Client: The target is an IS30 family transposase from Lactobacillaceae, possibly only one domain of it. Its sequence is: LATKSIYNWLNQGRIGFSLNDLPEHGVRQRRNVDQRSKYNQSLGRSIEQRPMMINQRNRIGDFELDTVVGPRGHSKAVLLTLIDRKSRFLWAYRLKDRTTATVNEALTKFLTTFNGPVHSFTVDRSTEFSGLVSLESQYGIKTYYCHAYTLAERGSNERFNRNLRYFYPKGTRFEYISAQDLTTTLLQINQRPFKILDWQTPYQVMLTNLSKNSD
The binder is a 66-residue minibinder that starts as: MNKEEAKEFFKLFLEEYEEFKKAGKHEEAKNLVMEFMVAMMQGGNPEDYKAYRKELREIIKDVMKQ
Where on the target does it sit?

Consultant: Its three helices cover a largely greasy surface built from several segments of the target. One is the helix around Ser5, Ile6 and Trp9. Beside it lie the strand residues Phe89, Trp91 and Tyr93, the stretch from Lys109 to Asn115, and the helices carrying Leu187, Tyr203, Leu207 and Leu210. The binder's helix 1 faces the Ile6 and Trp9 end, helix 2 crosses the middle, and helix 3 runs past Asn115 towards Leu207 and Ser211. Polar groups are scattered through the site, including backbone groups open to hydrogen bonds. The structures and the binding outcomes discussed here all come from computational prediction; none has been measured in a laboratory.

Client: Start with Met37Ile, in the middle of helix 2. Does it compromise binding relative to the starting design?

Consultant: No, it's a predicted improvement, so Ile37 is carried forward. In the starting design, the binder's Met37 touches the target's Phe114, Asn115 and Leu210. Ile37 keeps only Phe114. Isoleucine is still greasy, which suits Phe114, but a shorter contact list doesn't explain a gain. The cause stays open.

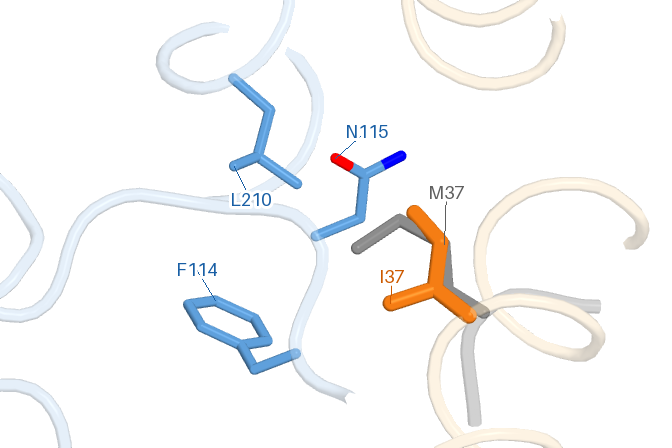
Met37Ile, with the old side chain in gray, the new one in orange, and the target's Phe114, Asn115 and Leu210 in blue. The close-ups each come from a single predicted structure, whose polar contacts are dashed; the description keeps to bonds found in a majority of the models.

Client: Next come two mutations together, Met41Gln/Val63Ala, one on helix 2 and one on helix 3. Is binding to the target preserved in this variant?

Consultant: Preserved and improved, according to the prediction, and both mutations are kept. Met41 lies against the target's Phe89, Trp91, Phe110 and Phe114, and its backbone hydrogen-bonds to Tyr93. Gln41 gives up Phe89 and the Tyr93 bond. It stays against Trp91, Phe110 and Phe114, adds Thr113, and its side chain hydrogen-bonds to Thr113 and to the backbone of Phe110 and Phe114. Residue 63 is only marginally near Leu207 before and after. A polar side chain plausibly suits the exposed backbone here, but with two mutations made at once, neither can be given the credit.

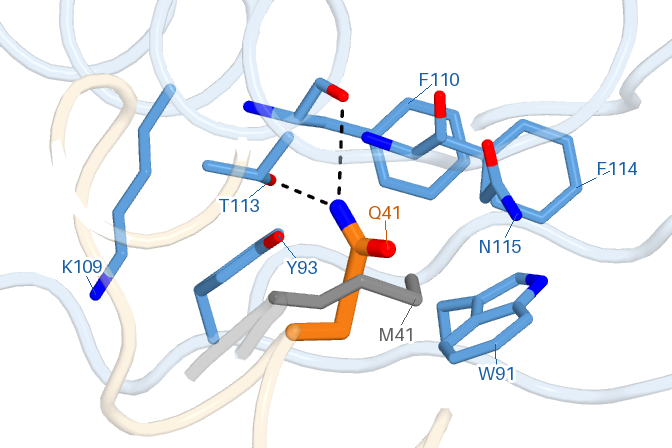
Met41Gln beside the target's Trp91, Tyr93, Lys109, Phe110, Thr113, Phe114 and Asn115.

Client: Now Ala39Ile, also on helix 2. We would like to know, if possible, whether this variant should be considered a downgrade from the running best.

Consultant: No, an upgrade, as modelled, and Ile39 joins the running best. Ala39 is too small to make more than marginal contact with the target's Ile6, Ile15 and Thr183. Ile39 settles against Ile6, Leu10 and Leu187. The likely reason is size: a larger greasy side chain covers more of a greasy patch that alanine leaves largely untouched.

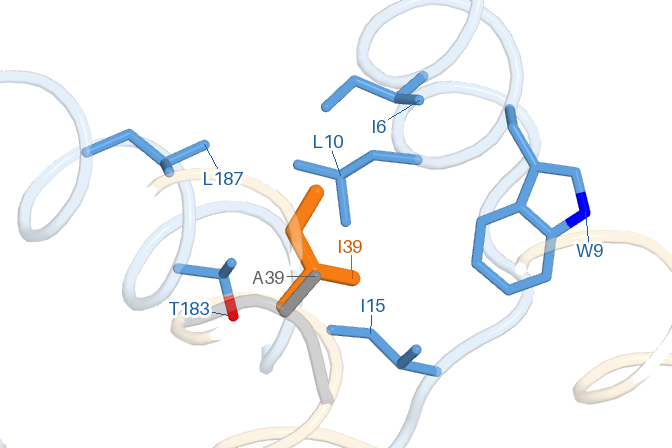
Ala39Ile beside the target's Ile6, Trp9, Leu10, Ile15, Thr183 and Leu187.

Client: Helix 1 has Phe9 facing the same end of the target. Hypothetically, would Phe9Leu make this binder worse at binding the target or better?

Consultant: Neither better nor worse, by prediction, so Phe9 stays. Phe9 touches the target's Ile6 and Trp9, and Leu9 touches the same two. Greasiness seems to matter more here than an aromatic ring.

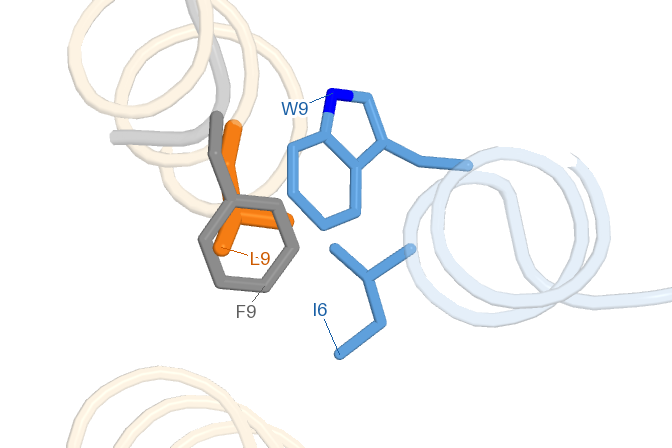
Phe9Leu beside the target's Ile6 and Trp9.

Client: Consider Met34Trp, on helix 2. Would you expect it to loosen this binder's hold on the target?

Consultant: Yes, it loosens it, and by a large margin in the prediction; Met34 is retained. Met34 reaches five target residues: Phe89, Tyr203, Met206, Leu207 and Leu210. Trp34 keeps Phe89 and Tyr203 and picks up Asn190, but loses the other three. The binder's Val33 also loses Leu207. Tryptophan is greasy too, so its bulk is the likelier problem in a spot that methionine fills well.

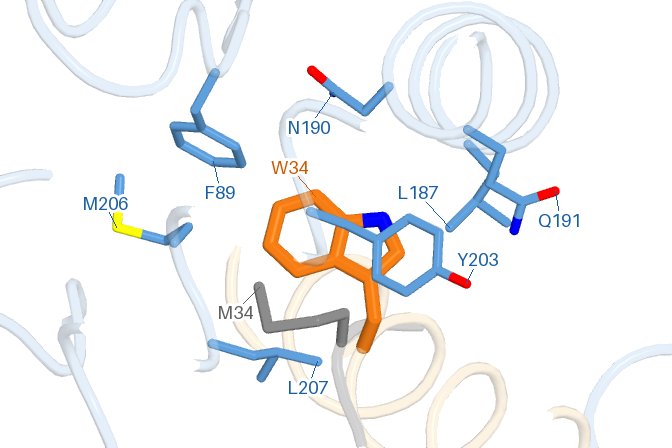
Met34Trp beside the target's Phe89, Leu187, Asn190, Gln191, Tyr203, Met206 and Leu207.

Client: Glu16 on helix 1 carries a charge. Does Glu16Gln compromise binding relative to the running best?

Consultant: No, it's predicted to match it, and Glu16 stays. Glu16 lies against the target's Lys4 and Ser5, and its side chain hydrogen-bonds to the backbone of Ser5 and Ile6. Gln16 keeps both neighbours and the Ser5 bond but drops the one to Ile6. A negative charge should suit Lys4, yet the prediction doesn't seem to depend on it at this position.

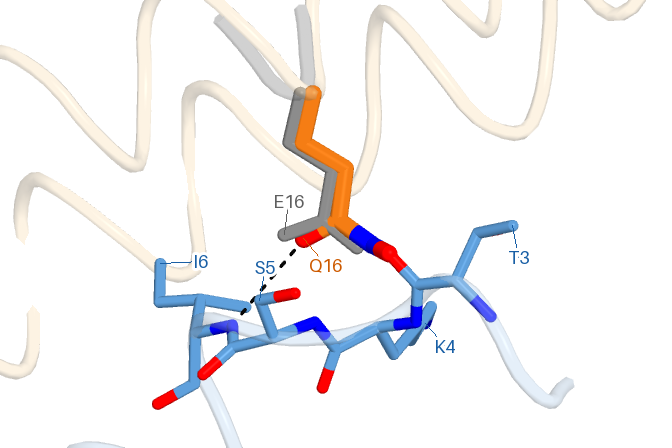
Glu16Gln beside the target's Thr3, Lys4, Ser5 and Ile6.

Client: Asn31Gln lengthens a polar side chain at the start of helix 2. Is binding to the target preserved in this variant?

Consultant: No, it's reduced in the prediction, so Asn31 remains. Asn31 rests against the target's Tyr203. Gln31 does as well, and it gains a hydrogen bond to Gln191. Nearby, the binder's Val33 loses its contact with Leu207. That loss may contribute, but the contacts don't clearly account for the result. An added hydrogen bond is no guarantee of a better score.

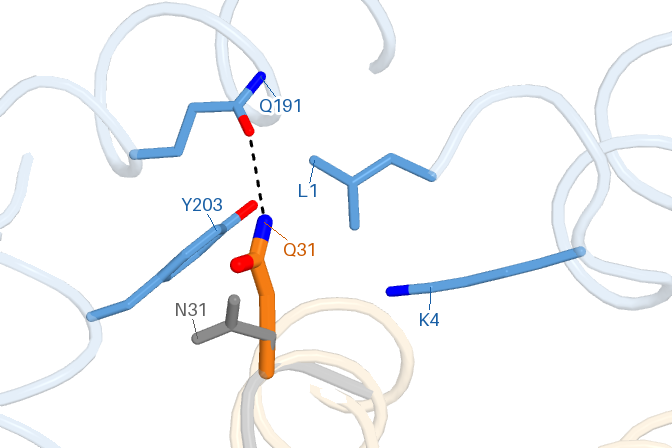
Asn31Gln beside the target's Leu1, Lys4, Gln191 and Tyr203.

Client: Take Gly43Gln, at the end of helix 2. We would like to know whether it should be considered a downgrade from the running best.

Consultant: No, essentially a lateral move, as predicted, and Gly43 is kept. Gly43 has no side chain to offer and only skirts the target's Ile15 and Lys109. Gln43 hydrogen-bonds to Thr183. Meanwhile, the binder's Glu8 loses its salt bridge with Arg14. The two changes may offset each other.

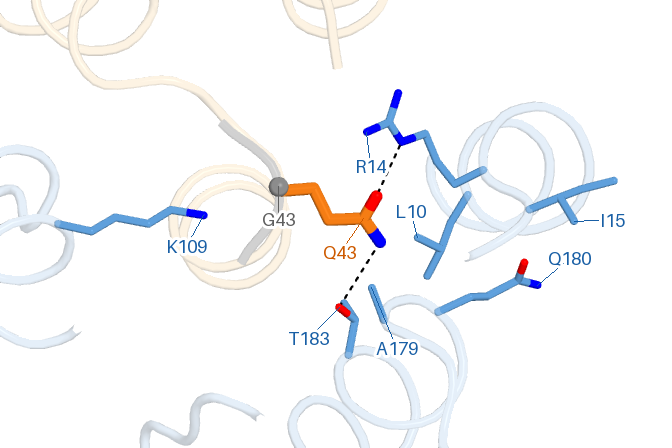
Gly43Gln beside the target's Leu10, Arg14, Ile15, Lys109, Ala179, Gln180 and Thr183.

Client: Hypothetically, would Val38Ile, on helix 2, make this binder worse at binding the target or better?

Consultant: Neither; the prediction barely separates them, and Val38 stays. Val38 sits against the target's Phe89, Trp91 and Leu187. Ile38 keeps all three and adds Leu186 and Tyr203. Elsewhere, the binder's Met1 loses Trp9 while Glu5 and Glu8 gain it. Valine may already cover the important part of this greasy patch.

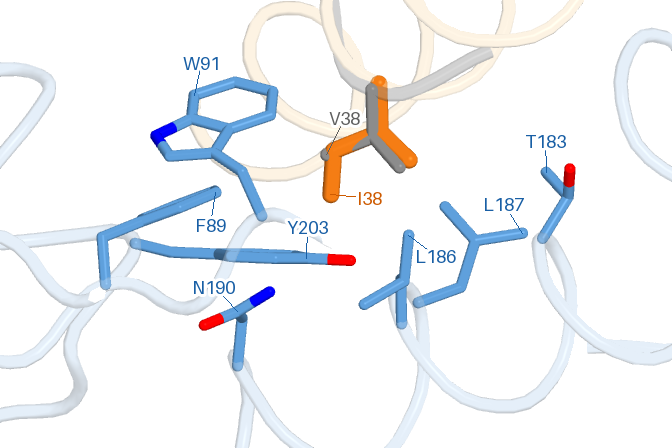
Val38Ile beside the target's Phe89, Trp91, Thr183, Leu186, Leu187, Asn190 and Tyr203.

Client: Another pair: Met1Asp/Arg53Tyr, at the front end and on helix 3. Would you expect it to loosen this binder's hold on the target?

Consultant: No, the predicted hold is essentially unchanged, and neither mutation is adopted. Met1 touches the target's Trp9, while Asp1 has no steady contact. Arg53's side chain hydrogen-bonds to the backbone of Thr112 and Phe114. Tyr53 instead bonds to the backbone of Thr113 and lies against Thr113 and Asn115. Tyrosine can evidently still serve this backbone, but the pair was tested together, so one change could be masking the other.

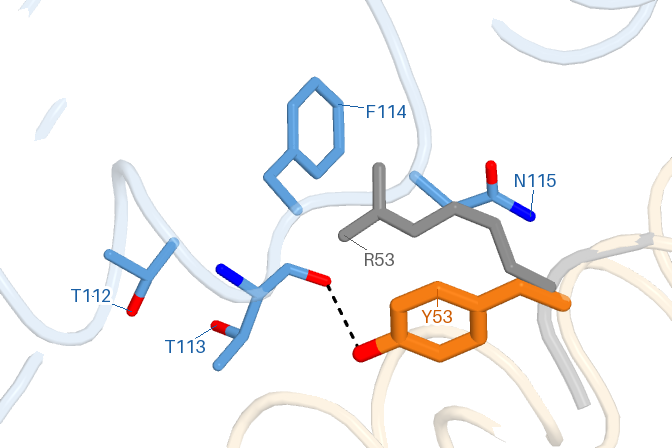
Arg53Tyr beside the target's Thr112, Thr113, Phe114 and Asn115.

Client: Pro46Asn sits at the start of helix 3. Does it compromise binding relative to the running best?

Consultant: No, it matches it in the prediction, and Pro46 stays. Both residues touch the target's Thr113. With Asn46, the binder's Tyr49 also reaches Phe114 and Asn115, without a visible benefit. This edge seems to accept either a greasy or a polar residue.

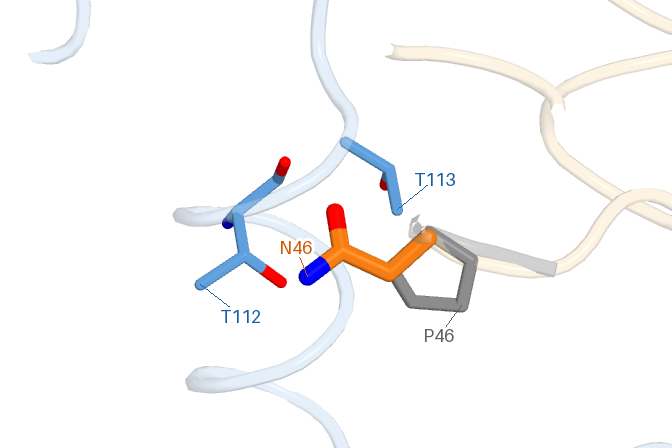
Pro46Asn beside the target's Thr112 and Thr113.

Client: What about Phe9Leu/Glu16Gln, both on helix 1? Is binding to the target preserved in this variant?

Consultant: Yes, essentially preserved, by prediction, though the running best stands. Leu9 again keeps the target's Ile6 and Trp9. Gln16 keeps Ser5 and a side-chain hydrogen bond to the backbone of Ile6, but loses Lys4 and the bond to Ser5's backbone. The binder's Phe20 and Glu35 also lose Lys4. Each mutation alone was neutral, and no combined penalty appears.

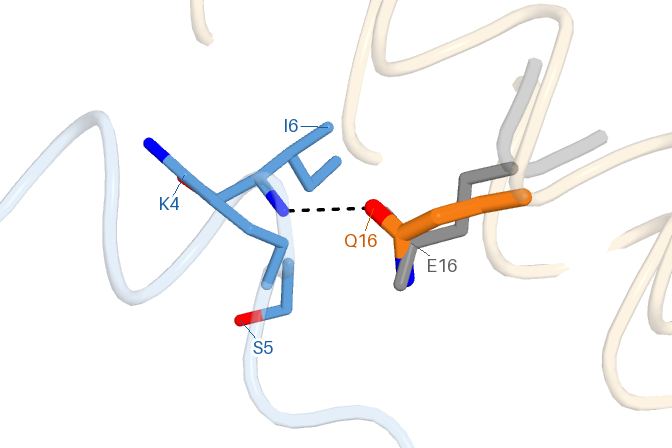
Glu16Gln, from the double variant, beside the target's Lys4, Ser5 and Ile6.

Client: Further along helix 1 is Phe20. Should the Phe20Met variant be considered a downgrade from the running best?

Consultant: No, a lateral move in the prediction, and Phe20 is retained. Phe20 and Met20 each touch only the target's Lys4. With so little contact at stake, an aromatic ring seems to offer no special advantage.

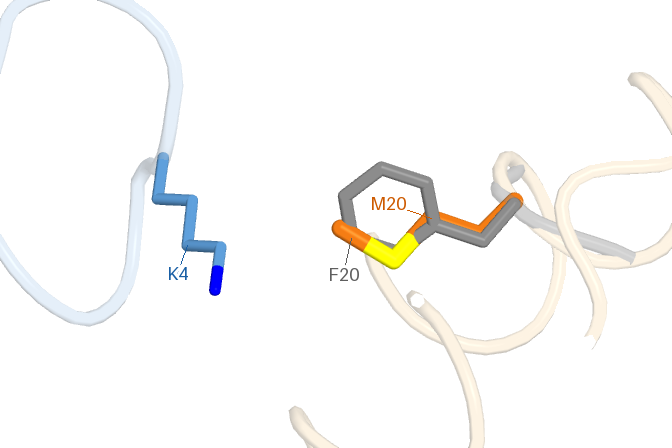
Phe20Met beside the target's Lys4.

Client: Hypothetically, would Leu32Ile, on helix 2, make this binder worse at binding the target or better?

Consultant: Neither better nor worse, as modelled, so Leu32 stays. Leu32 touches the target's Ile6; Ile32 holds that contact and adds Lys4. The two side chains are equally greasy and similar in size, which fits a neutral result.

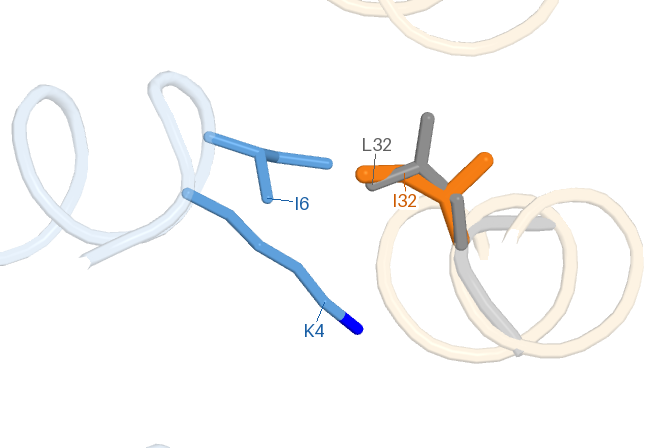
Leu32Ile beside the target's Lys4 and Ile6.

Client: Return to position 41 with Gln41Glu. Would you expect it to loosen this binder's hold on the target?

Consultant: No, the hold is predicted to be about the same, and Gln41 is kept. Gln41 lies against the target's Trp91, Phe110, Thr113 and Phe114 and hydrogen-bonds to Thr113. Glu41 keeps Trp91 and the Thr113 bond, loses the two phenylalanines, and gains a hydrogen bond to Tyr93 and one from its backbone to Lys109. The new polar contacts may make up for the lost greasy ones.

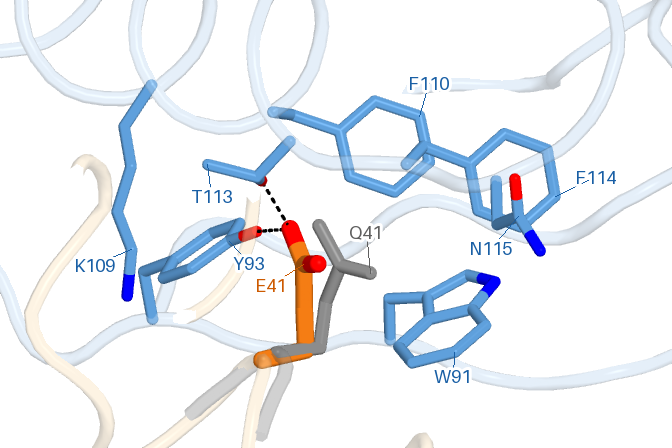
Gln41Glu beside the target's Trp91, Tyr93, Lys109, Phe110, Thr113, Phe114 and Asn115.

Client: Which design ends up best overall?

Consultant: The one carrying Met37Ile, Met41Gln, Val63Ala and Ala39Ile, predicted to be far better than the starting design. Its sequence is: MNKEEAKEFFKLFLEEYEEFKKAGKHEEAKNLVMEFIVIMQQGGNPEDYKAYRKELREIIKDAMKQ

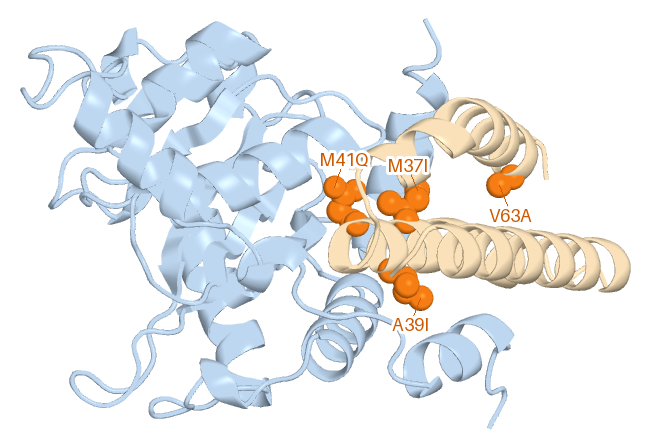
The whole final complex, with the target in pale blue, the binder in pale orange, and the side chains that differ from the start as orange spheres.

Client: What, then, does this target want from a binder?

Consultant: The predictions favor a greasy helix 2 with polar groups at chosen points. Position 34 needs a flexible, greasy side chain such as methionine against Phe89, Tyr203 and Leu207; avoid tryptophan there. Position 39 wants isoleucine rather than alanine, to cover Ile6, Leu10 and Leu187. Position 37 favors isoleucine over methionine, for reasons the contacts don't show. Position 38 accepts valine or isoleucine, and position 32 leucine or isoleucine.

Position 41, near Thr113, works with glutamine or glutamate. Glutamine's advantage over methionine is less certain, because it arrived with Val63Ala. At position 31, keep asparagine rather than the longer glutamine.

Helix 1 is more forgiving: position 9 needs a greasy residue against Ile6 and Trp9, phenylalanine or leucine, while position 16 needs a polar one near Ser5, charged or not. On helix 3, a side chain at position 53 that can hydrogen-bond to the backbone around Thr113 looks useful, though arginine and tyrosine were compared only alongside a change at position 1. Above all, avoid judging a mutation by its number of contacts: Met37Ile loses some and improves, while Asn31Gln gains a hydrogen bond and gets worse.